# Side-chain changes at the interface between a nanobody and a YCII-related protein

The target is a YCII-related protein from Bacillus cytotoxicus, or possibly one domain of it: MFIVLLKYVKPLNVVENFLQEHVDFLDKHYKRNSFIFSGRRDPRIGGVILVNSDDEVAVQEILMEDPFYNLHLLNMPTSFHHLLTVKRVY

The starting binder is a nanobody (VHH): QVQLQESGGGLVQAGGSLRLSCKASGILSGIKGVTWYRQAPGKERELVALIANTGRTATVDSVKGRFTISRDNVQNTVYLEMNNLKPEDTAVYYCNAPDPLNPDGYWGQGTQVTVSS

Structure prediction before any mutation:
């Protein structure tokens, strides 16, 4: 699994105009079980996505579908943080 | 390859109007959005407005209500309509089209806008 940290490269008030397109991208990959969770960072400089994949290339390909990346509201992350285990089973 | 060409700049009195054009030529399939930037002498380049291929737009607060970005898909041209121009709008205006494989994308050469008081 990978933690992906997203950082905006344009002002937040510009980014927010395209939030619905980004949410639609997230929903697509939730339905495919590719995304485990996502959230805003505090301070609001970007977001975080936990991705259910062990393949960094596959993660990059998914992120290239993000409208935020395609409109250059984000740069593609240069590194990913690999996790072995995300949650505990009860 | 994509080439962007700005036009429509010039000298105008304060309170006047201009329409800038950003025409794209070459291999242009897959352009997702176009952004207008401006750079005044001795200042950093700043974002002005963005239009996505969906037609959704954004403008920065300093030009909100005065500048309008639009797109003509037949002409493959993006417009920046600038109304109620002020001397602080004086700058070189650039259009930029991000590329999925090169996020710096494609830049035009710029067009000078000068607003006299």

The site combines helical target residues (N13, V14, N17, F18, E21 and Y69 to L71) with loop residues such as K10 and H72. Initially, the binder's CDR2 covers target F18, CDR3 meets target Y69, L71 and H72, CDR1 touches target N70, and the framework reaches target K10 and N13. Numbering is sequential along each chain and follows no antibody scheme.

All structures and binding effects described here are computed, and none is measured. Each variant is compared with the parent sequence, the best design up to that point.

## 1. T35->A and D99->E

With T35->A in CDR1 and D99->E in CDR3, predicted affinity rises, and both changes enter the parent sequence. Binder T35 only grazes target K10, while A35, D99 and E99 make no lasting contact. The gains lie elsewhere: binder Y37 hydrogen-bonds to target K10, binder L47 meets target V14, and the binder's T57 backbone bonds to target N17. The smaller alanine may let its neighbours settle closer, although neither change is tested alone.

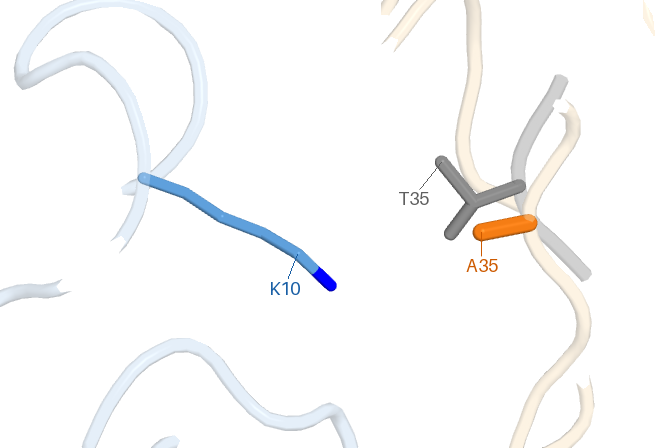
T35->A is shown with the old side chain in gray, the new one in orange and target K10 in blue. Only one of the repeated predictions is pictured each time, with dashes for its possible hydrogen bonds; the discussion ignores those that don't recur across predictions.

## 2. A52->V and T54->V

The CDR2 pair A52->V and T54->V comes out far behind in the prediction. In the parent sequence, A52 rests against target F18 and L71, and T54 hydrogen-bonds to target E21. The variant has no reliable binding pose. Valine may crowd the first position, and at the second it lacks the hydroxyl needed for the hydrogen bond.

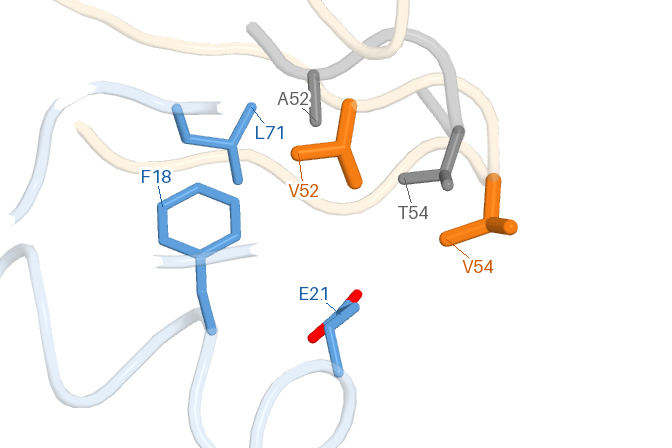
A52->V and T54->V are shown with target F18, E21 and L71.

## 3. R56->Y and L101->S

Predicted affinity falls sharply with R56->Y in CDR2 and L101->S in CDR3. Binder R56 lies against target F18 and forms a salt bridge with target E21, while binder L101 touches target M64. The variant docks differently, with Y56 against target M1 and I36, and S101 brushing target V23. Losing the charge pair plausibly removes an anchor for the original orientation.

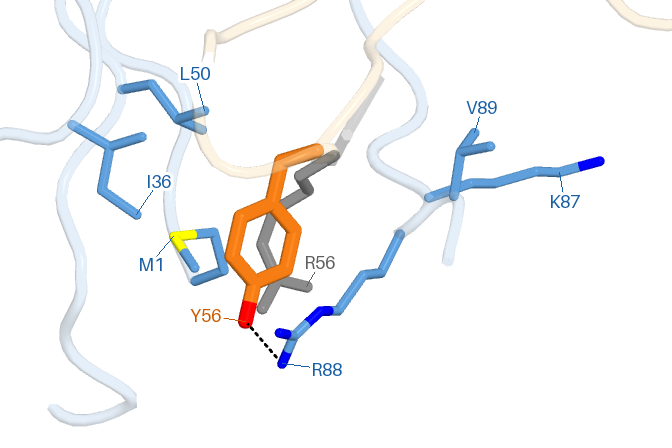
R56->Y is shown near target M1, I36 and K87 to V89, with the old binder laid onto the new pose.

## 4. G33->H and T57->L

Combining G33->H in CDR1 with T57->L in CDR2 leaves the variant behind in the prediction. H33 contacts target N70 and L71, where glycine only skims L71, but binder K32 loses its contact with target N70. The backbone hydrogen bond from T57 to target N17 also disappears, and L57 hardly reaches target N17 or F18. The added packing apparently does not repay these losses.

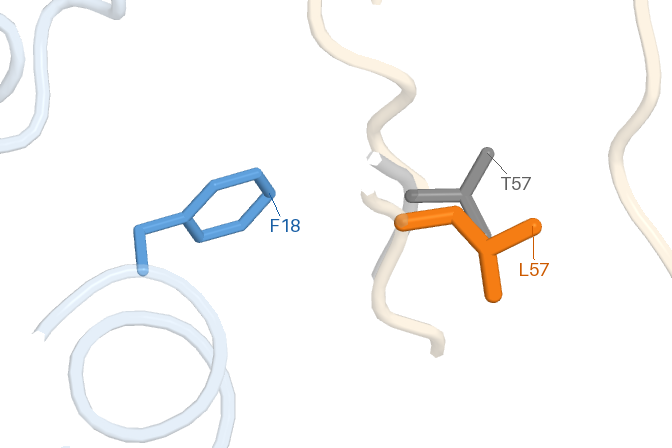
T57->L is shown beside target F18.

## 5. A58->K and P98->L

When A58->K in CDR2 accompanies P98->L in CDR3, predicted affinity falls steeply. Binder A58 normally sits among target V14, N17 and F18, and binder P98 against target L71 and H72. The variant cannot be placed with confidence. A long, charged lysine may fit poorly where a methyl group meets the helix, but this pair alone cannot assign the cause.

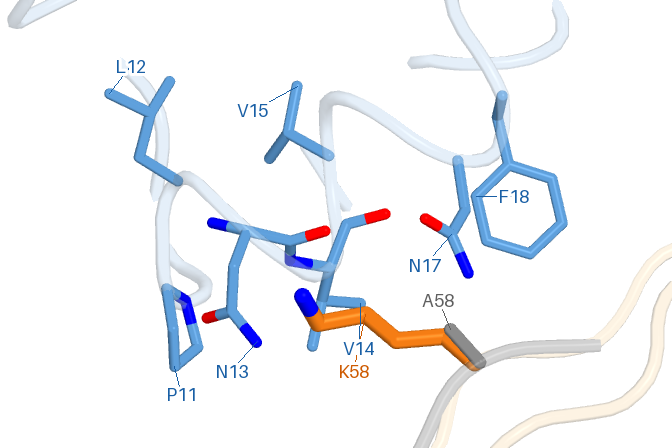
A58->K is laid onto the earlier pose, beside target P11 to F18.

## 6. A58->L and P103->L

The variant carrying A58->L and the CDR3 change P103->L comes out far behind in the prediction. Binder P103 contacts target H72 through both packing and a backbone hydrogen bond, whereas the variant yields no dependable complex. Since an uncharged replacement for A58 also accompanies a large loss, space against target V14, N17 and F18 may be limiting. Losing the rigid proline could contribute too.

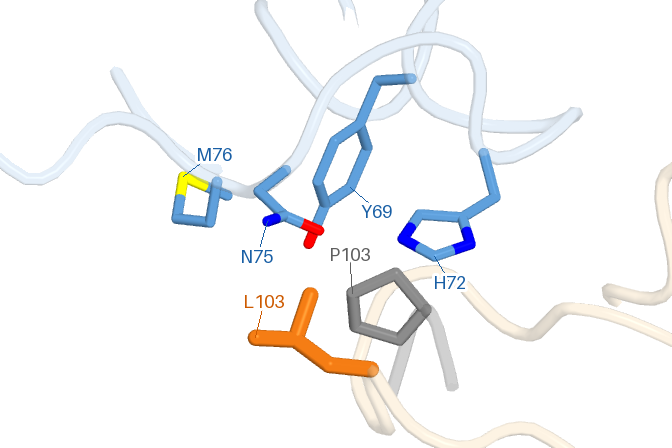
P103->L is laid onto the earlier pose, with target Y69, H72, N75 and M76.

## 7. P98->L and L101->G

Predicted affinity rises with the CDR3 changes P98->L and L101->G, and both are carried forward. L98 keeps the proline's contacts with target L71 and H72. Position 101 trades packing against target M64 for a backbone hydrogen bond to target Y69. The binder's E99 backbone now bonds to target H72, and binder P100 settles against target Y69 and N70.

Removing a proline and adding a glycine may free the loop to follow the surface. The result also points to A58->K as the likelier problem in variant 5.

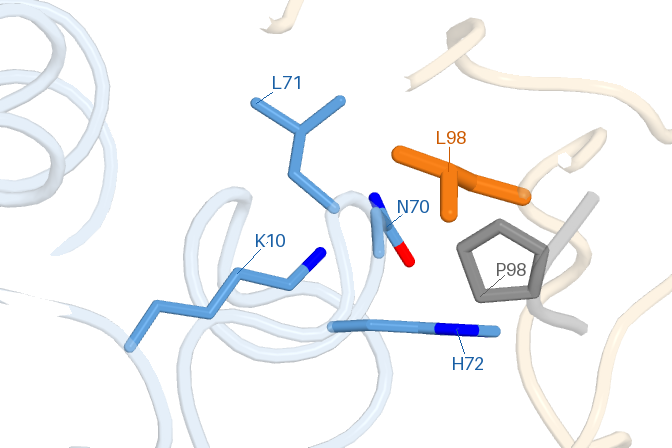
P98->L is shown with target K10, N70, L71 and H72.

## 8. L50->S and P103->M

A large fall in predicted affinity follows L50->S in CDR2 and P103->M in CDR3. In the parent sequence, L50 lies against target K10 and F18, while P103 now only brushes target H72. No credible pose emerges for the variant. Small, polar serine probably cannot replace leucine's hydrophobic cover of the aromatic ring, although the methionine may share responsibility.

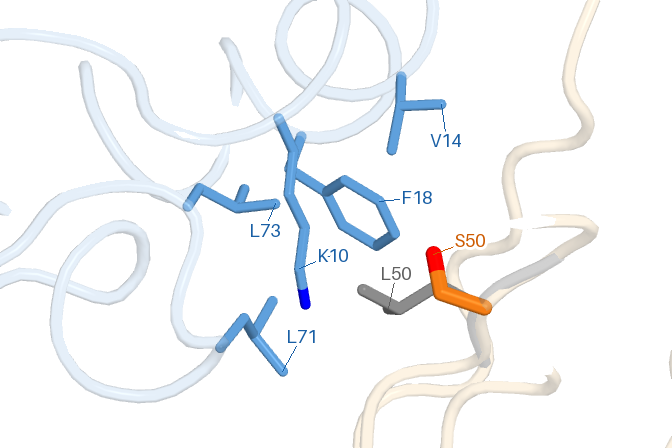
L50->S is laid onto the earlier pose, among target K10, V14, F18, L71 and L73.

## 9. P100->L and P103->Y

Two CDR3 changes, P100->L and P103->Y, put this variant behind in the prediction. L100 retains contact with target Y69 but exchanges target N70 for M64, and Y103, like the proline, scarcely meets target H72. Two backbone hydrogen bonds vanish, from binder G101 to target Y69 and from binder N102 to target H72. One or both prolines may hold the loop in the shape these bonds require.

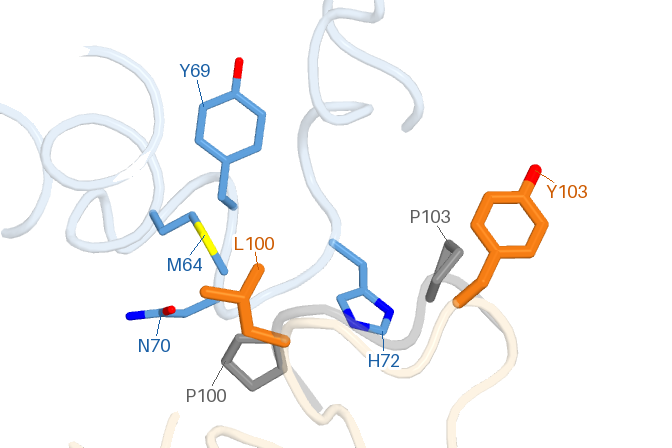
P100->L and P103->Y are shown with target M64, Y69, N70 and H72.

## 10. R56->F and L98->M

With R56->F and L98->M, predicted affinity falls greatly. The variant has no trustworthy pose, so it is unclear whether methionine could take over leucine's contacts with target L71 and H72. Phenylalanine might in principle pack against target F18, but it cannot form a salt bridge with target E21. As in variant 3, the missing charge is a plausible cause.

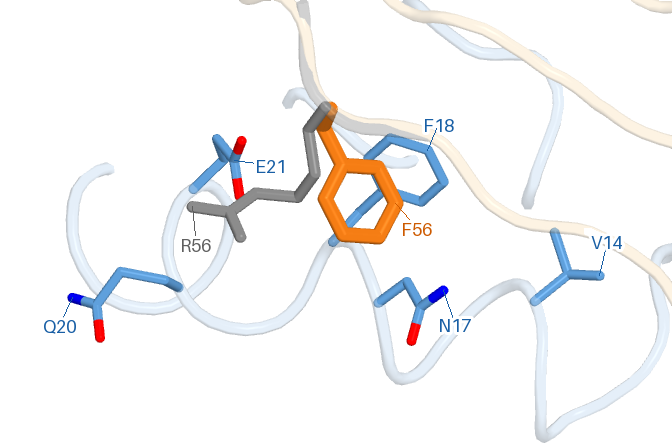
R56->F is laid onto the earlier pose, near target V14, N17, F18, Q20 and E21.

## 11. K32->M and L50->M

K32->M in CDR1 and L50->M in CDR2 come out about level in the prediction, and the parent sequence is retained. M32 touches target N70 as lysine does. M50 contacts target V14, F18, L71 and L73, where leucine contacts target K10 and F18. Position 50 thus seems to accept another sizeable hydrophobic residue, though the wider contacts bring no net advantage in this pair.

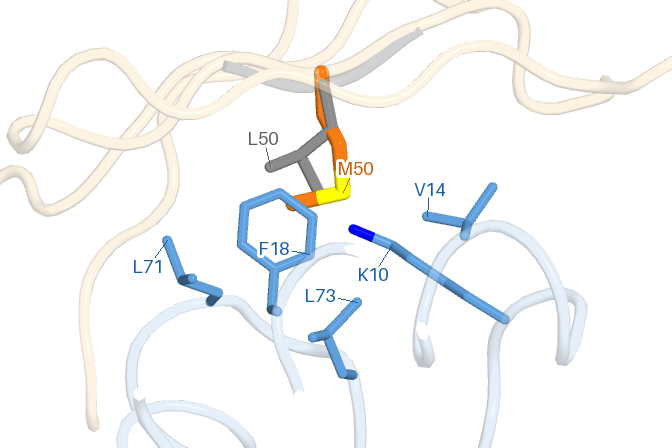
L50->M is shown among target K10, V14, F18, L71 and L73.

## 12. T59->Y and L98->Q

Predicted affinity falls with T59->Y in CDR2 and L98->Q in CDR3. Position 59 keeps its backbone hydrogen bond to target N13. Q98 still lies against target H72, but replaces packing against target L71 with a hydrogen bond to that residue's backbone. A polar amide is costly to remove from water and may be a poor substitute for leucine here, though an effect of the tyrosine cannot be excluded.

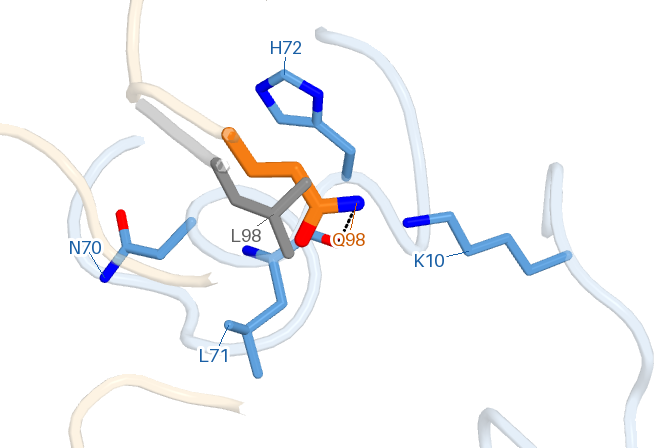
L98->Q is shown with target K10, N70, L71 and H72.

## 13. K32->Y and G105->N

The variant with K32->Y in CDR1 and G105->N in CDR3 comes out ahead in the prediction and becomes the parent sequence. Y32 preserves the contact with target N70, while N105 gives up glycine's faint touch on target H72. In the binder's framework, Y37 gains packing against target K10 and D61 against target N13, although binder N102 loses its backbone bond to target H72. Tyrosine may offer a broader packing face, but the contacts do not reveal which change helps.

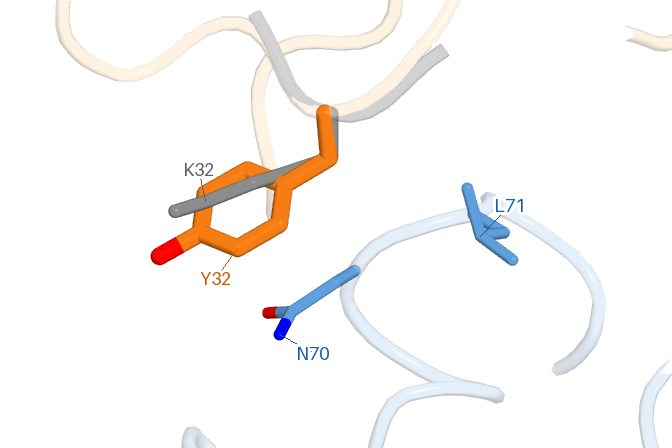
K32->Y is shown beside target N70 and L71.

## 14. A52->I and G101->V

After A52->I and G101->V, predicted affinity falls sharply. I52 still contacts target F18 and L71, but binder R56 loses contact with target F18, which suggests crowding. V101 lacks glycine's backbone bond to target Y69 and finds no stable partner. Added bulk could be harmful at either position.

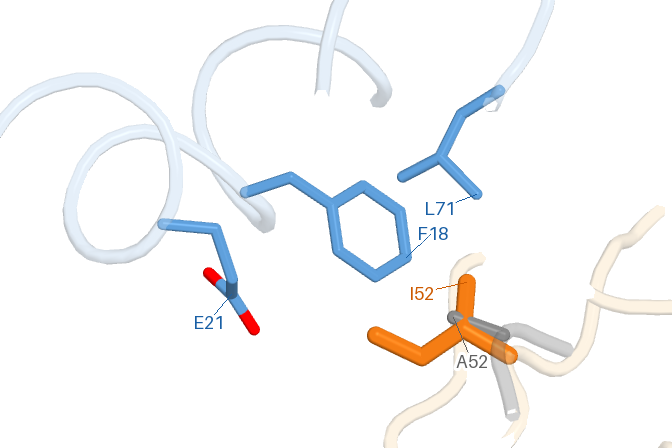
A52->I is shown with target F18, E21 and L71.

## 15. R56->M and E99->S

Together, R56->M and E99->S come out far behind in the prediction. S99 maintains the backbone bond to target H72. M56 stays against target F18 but loses both packing and the salt bridge with target E21. Binder Y37 gains a hydrogen bond to target K10, while binder D61 loses packing against target N13. Because position 99 keeps its contact, the missing arginine is the likelier explanation.

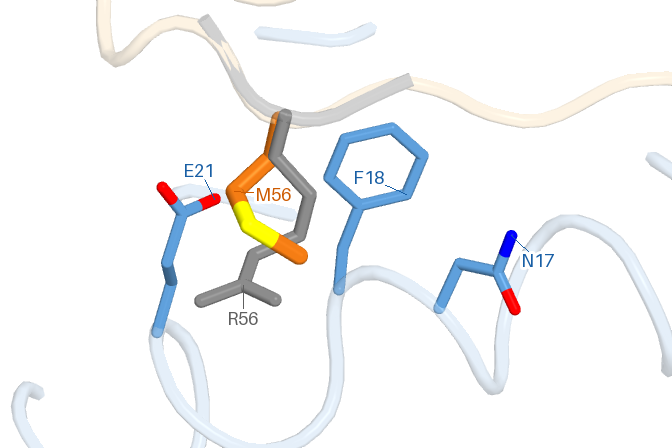
R56->M is shown with target N17, F18 and E21.

## 16. G101->I and N102->V

Predicted affinity falls steeply with the adjacent CDR3 changes G101->I and N102->V. Glycine's bond to target Y69 and asparagine's slight contact with target H72 both disappear. Binder P100 gains a backbone bond to target Y69 but no longer packs against it or target N70, and binder A52 loses contact with target F18. Two beta-branched residues probably restrict a turn that glycine makes easily.

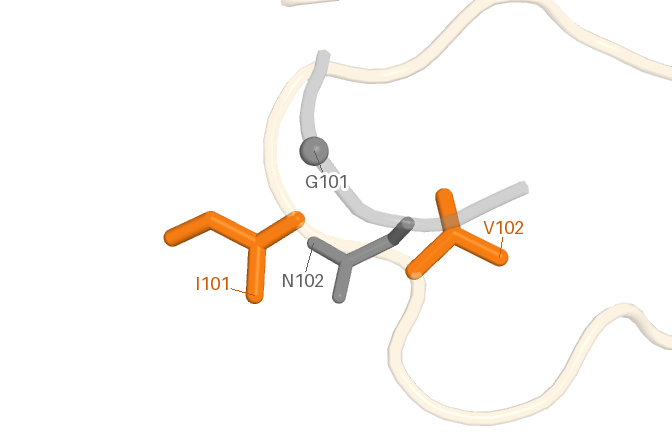
G101->I and N102->V are shown with the old binder laid onto the new pose and no target residue close enough to draw.

## 17. T59->I and L98->T

T59->I and L98->T leave the variant far behind in the prediction. I59 loses the backbone bond to target N13, and T98 exchanges packing against target L71 and H72 for a hydrogen bond to the target's N70 backbone. Binder Y37, T54 and G101 gain hydrogen bonds to target K10, E21 and N70, respectively. However, binder Y37 and D61 lose their packing, and binder E99 loses its bond to target H72. The new polar contacts appear insufficient to replace the earlier fit.

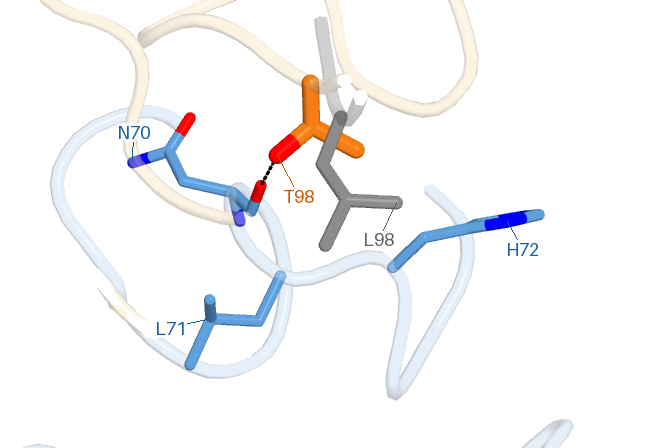
L98->T is shown with target N70, L71 and H72.

## The resulting design and what the target favors

Variant 13 is the best design overall. It carries K32->Y, T35->A, P98->L, D99->E, L101->G and G105->N, has a confidently modelled interface, and comes out far ahead of the starting binder in the prediction.

Its sequence is: QVQLQESGGGLVQAGGSLRLSCKASGILSGIYGVAWYRQAPGKERELVALIANTGRTATVDSVKGRFTISRDNVQNTVYLEMNNLKPEDTAVYYCNALEPGNPDNYWGQGTQVTVSS

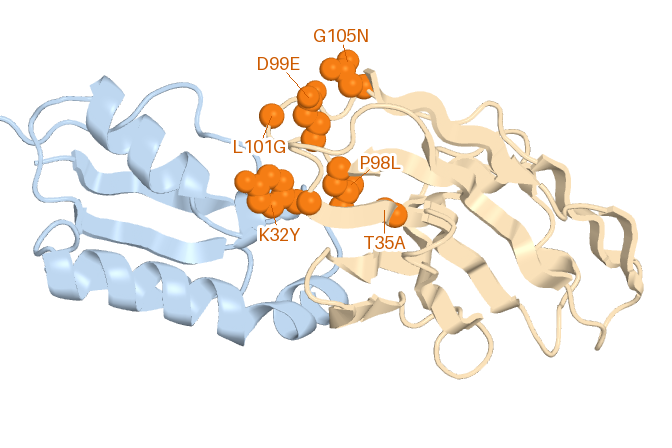
The whole complex is shown with the target in pale blue, the binder in pale orange and the side chains that differ from the start as orange spheres.

Because every change is made in a pair, the preferences of single positions are inferences. Around target F18, the predictions favor a close hydrophobic fit, with leucine or methionine at binder position 50 and small alanines at 52 and 58. They also favor arginine at 56, which can both cover target F18 and pair with target E21. The backbones of binder T57 and T59 bond to target N17 and N13, while framework residues Y37, L47 and D61 extend the binder's contact over target K10, V14 and N13.

Along target Y69 to H72, the predictions favor hydrophobic leucine at binder position 98, proline at 100 and flexible glycine at 101, with the backbones of 99 and 101 supplying hydrogen bonds. Binder position 32 seems more permissive, since lysine, methionine and tyrosine all reach target N70.

The predictions argue against added bulk at binder positions 52 and 58, uncharged residues at 56, polar residues at 50 and 98, and beta-branched residues at 101. Every variant that replaces binder P103 also falls behind, so it is best retained. New hydrogen bonds are not favored where they come at the expense of packing against target F18 and L71.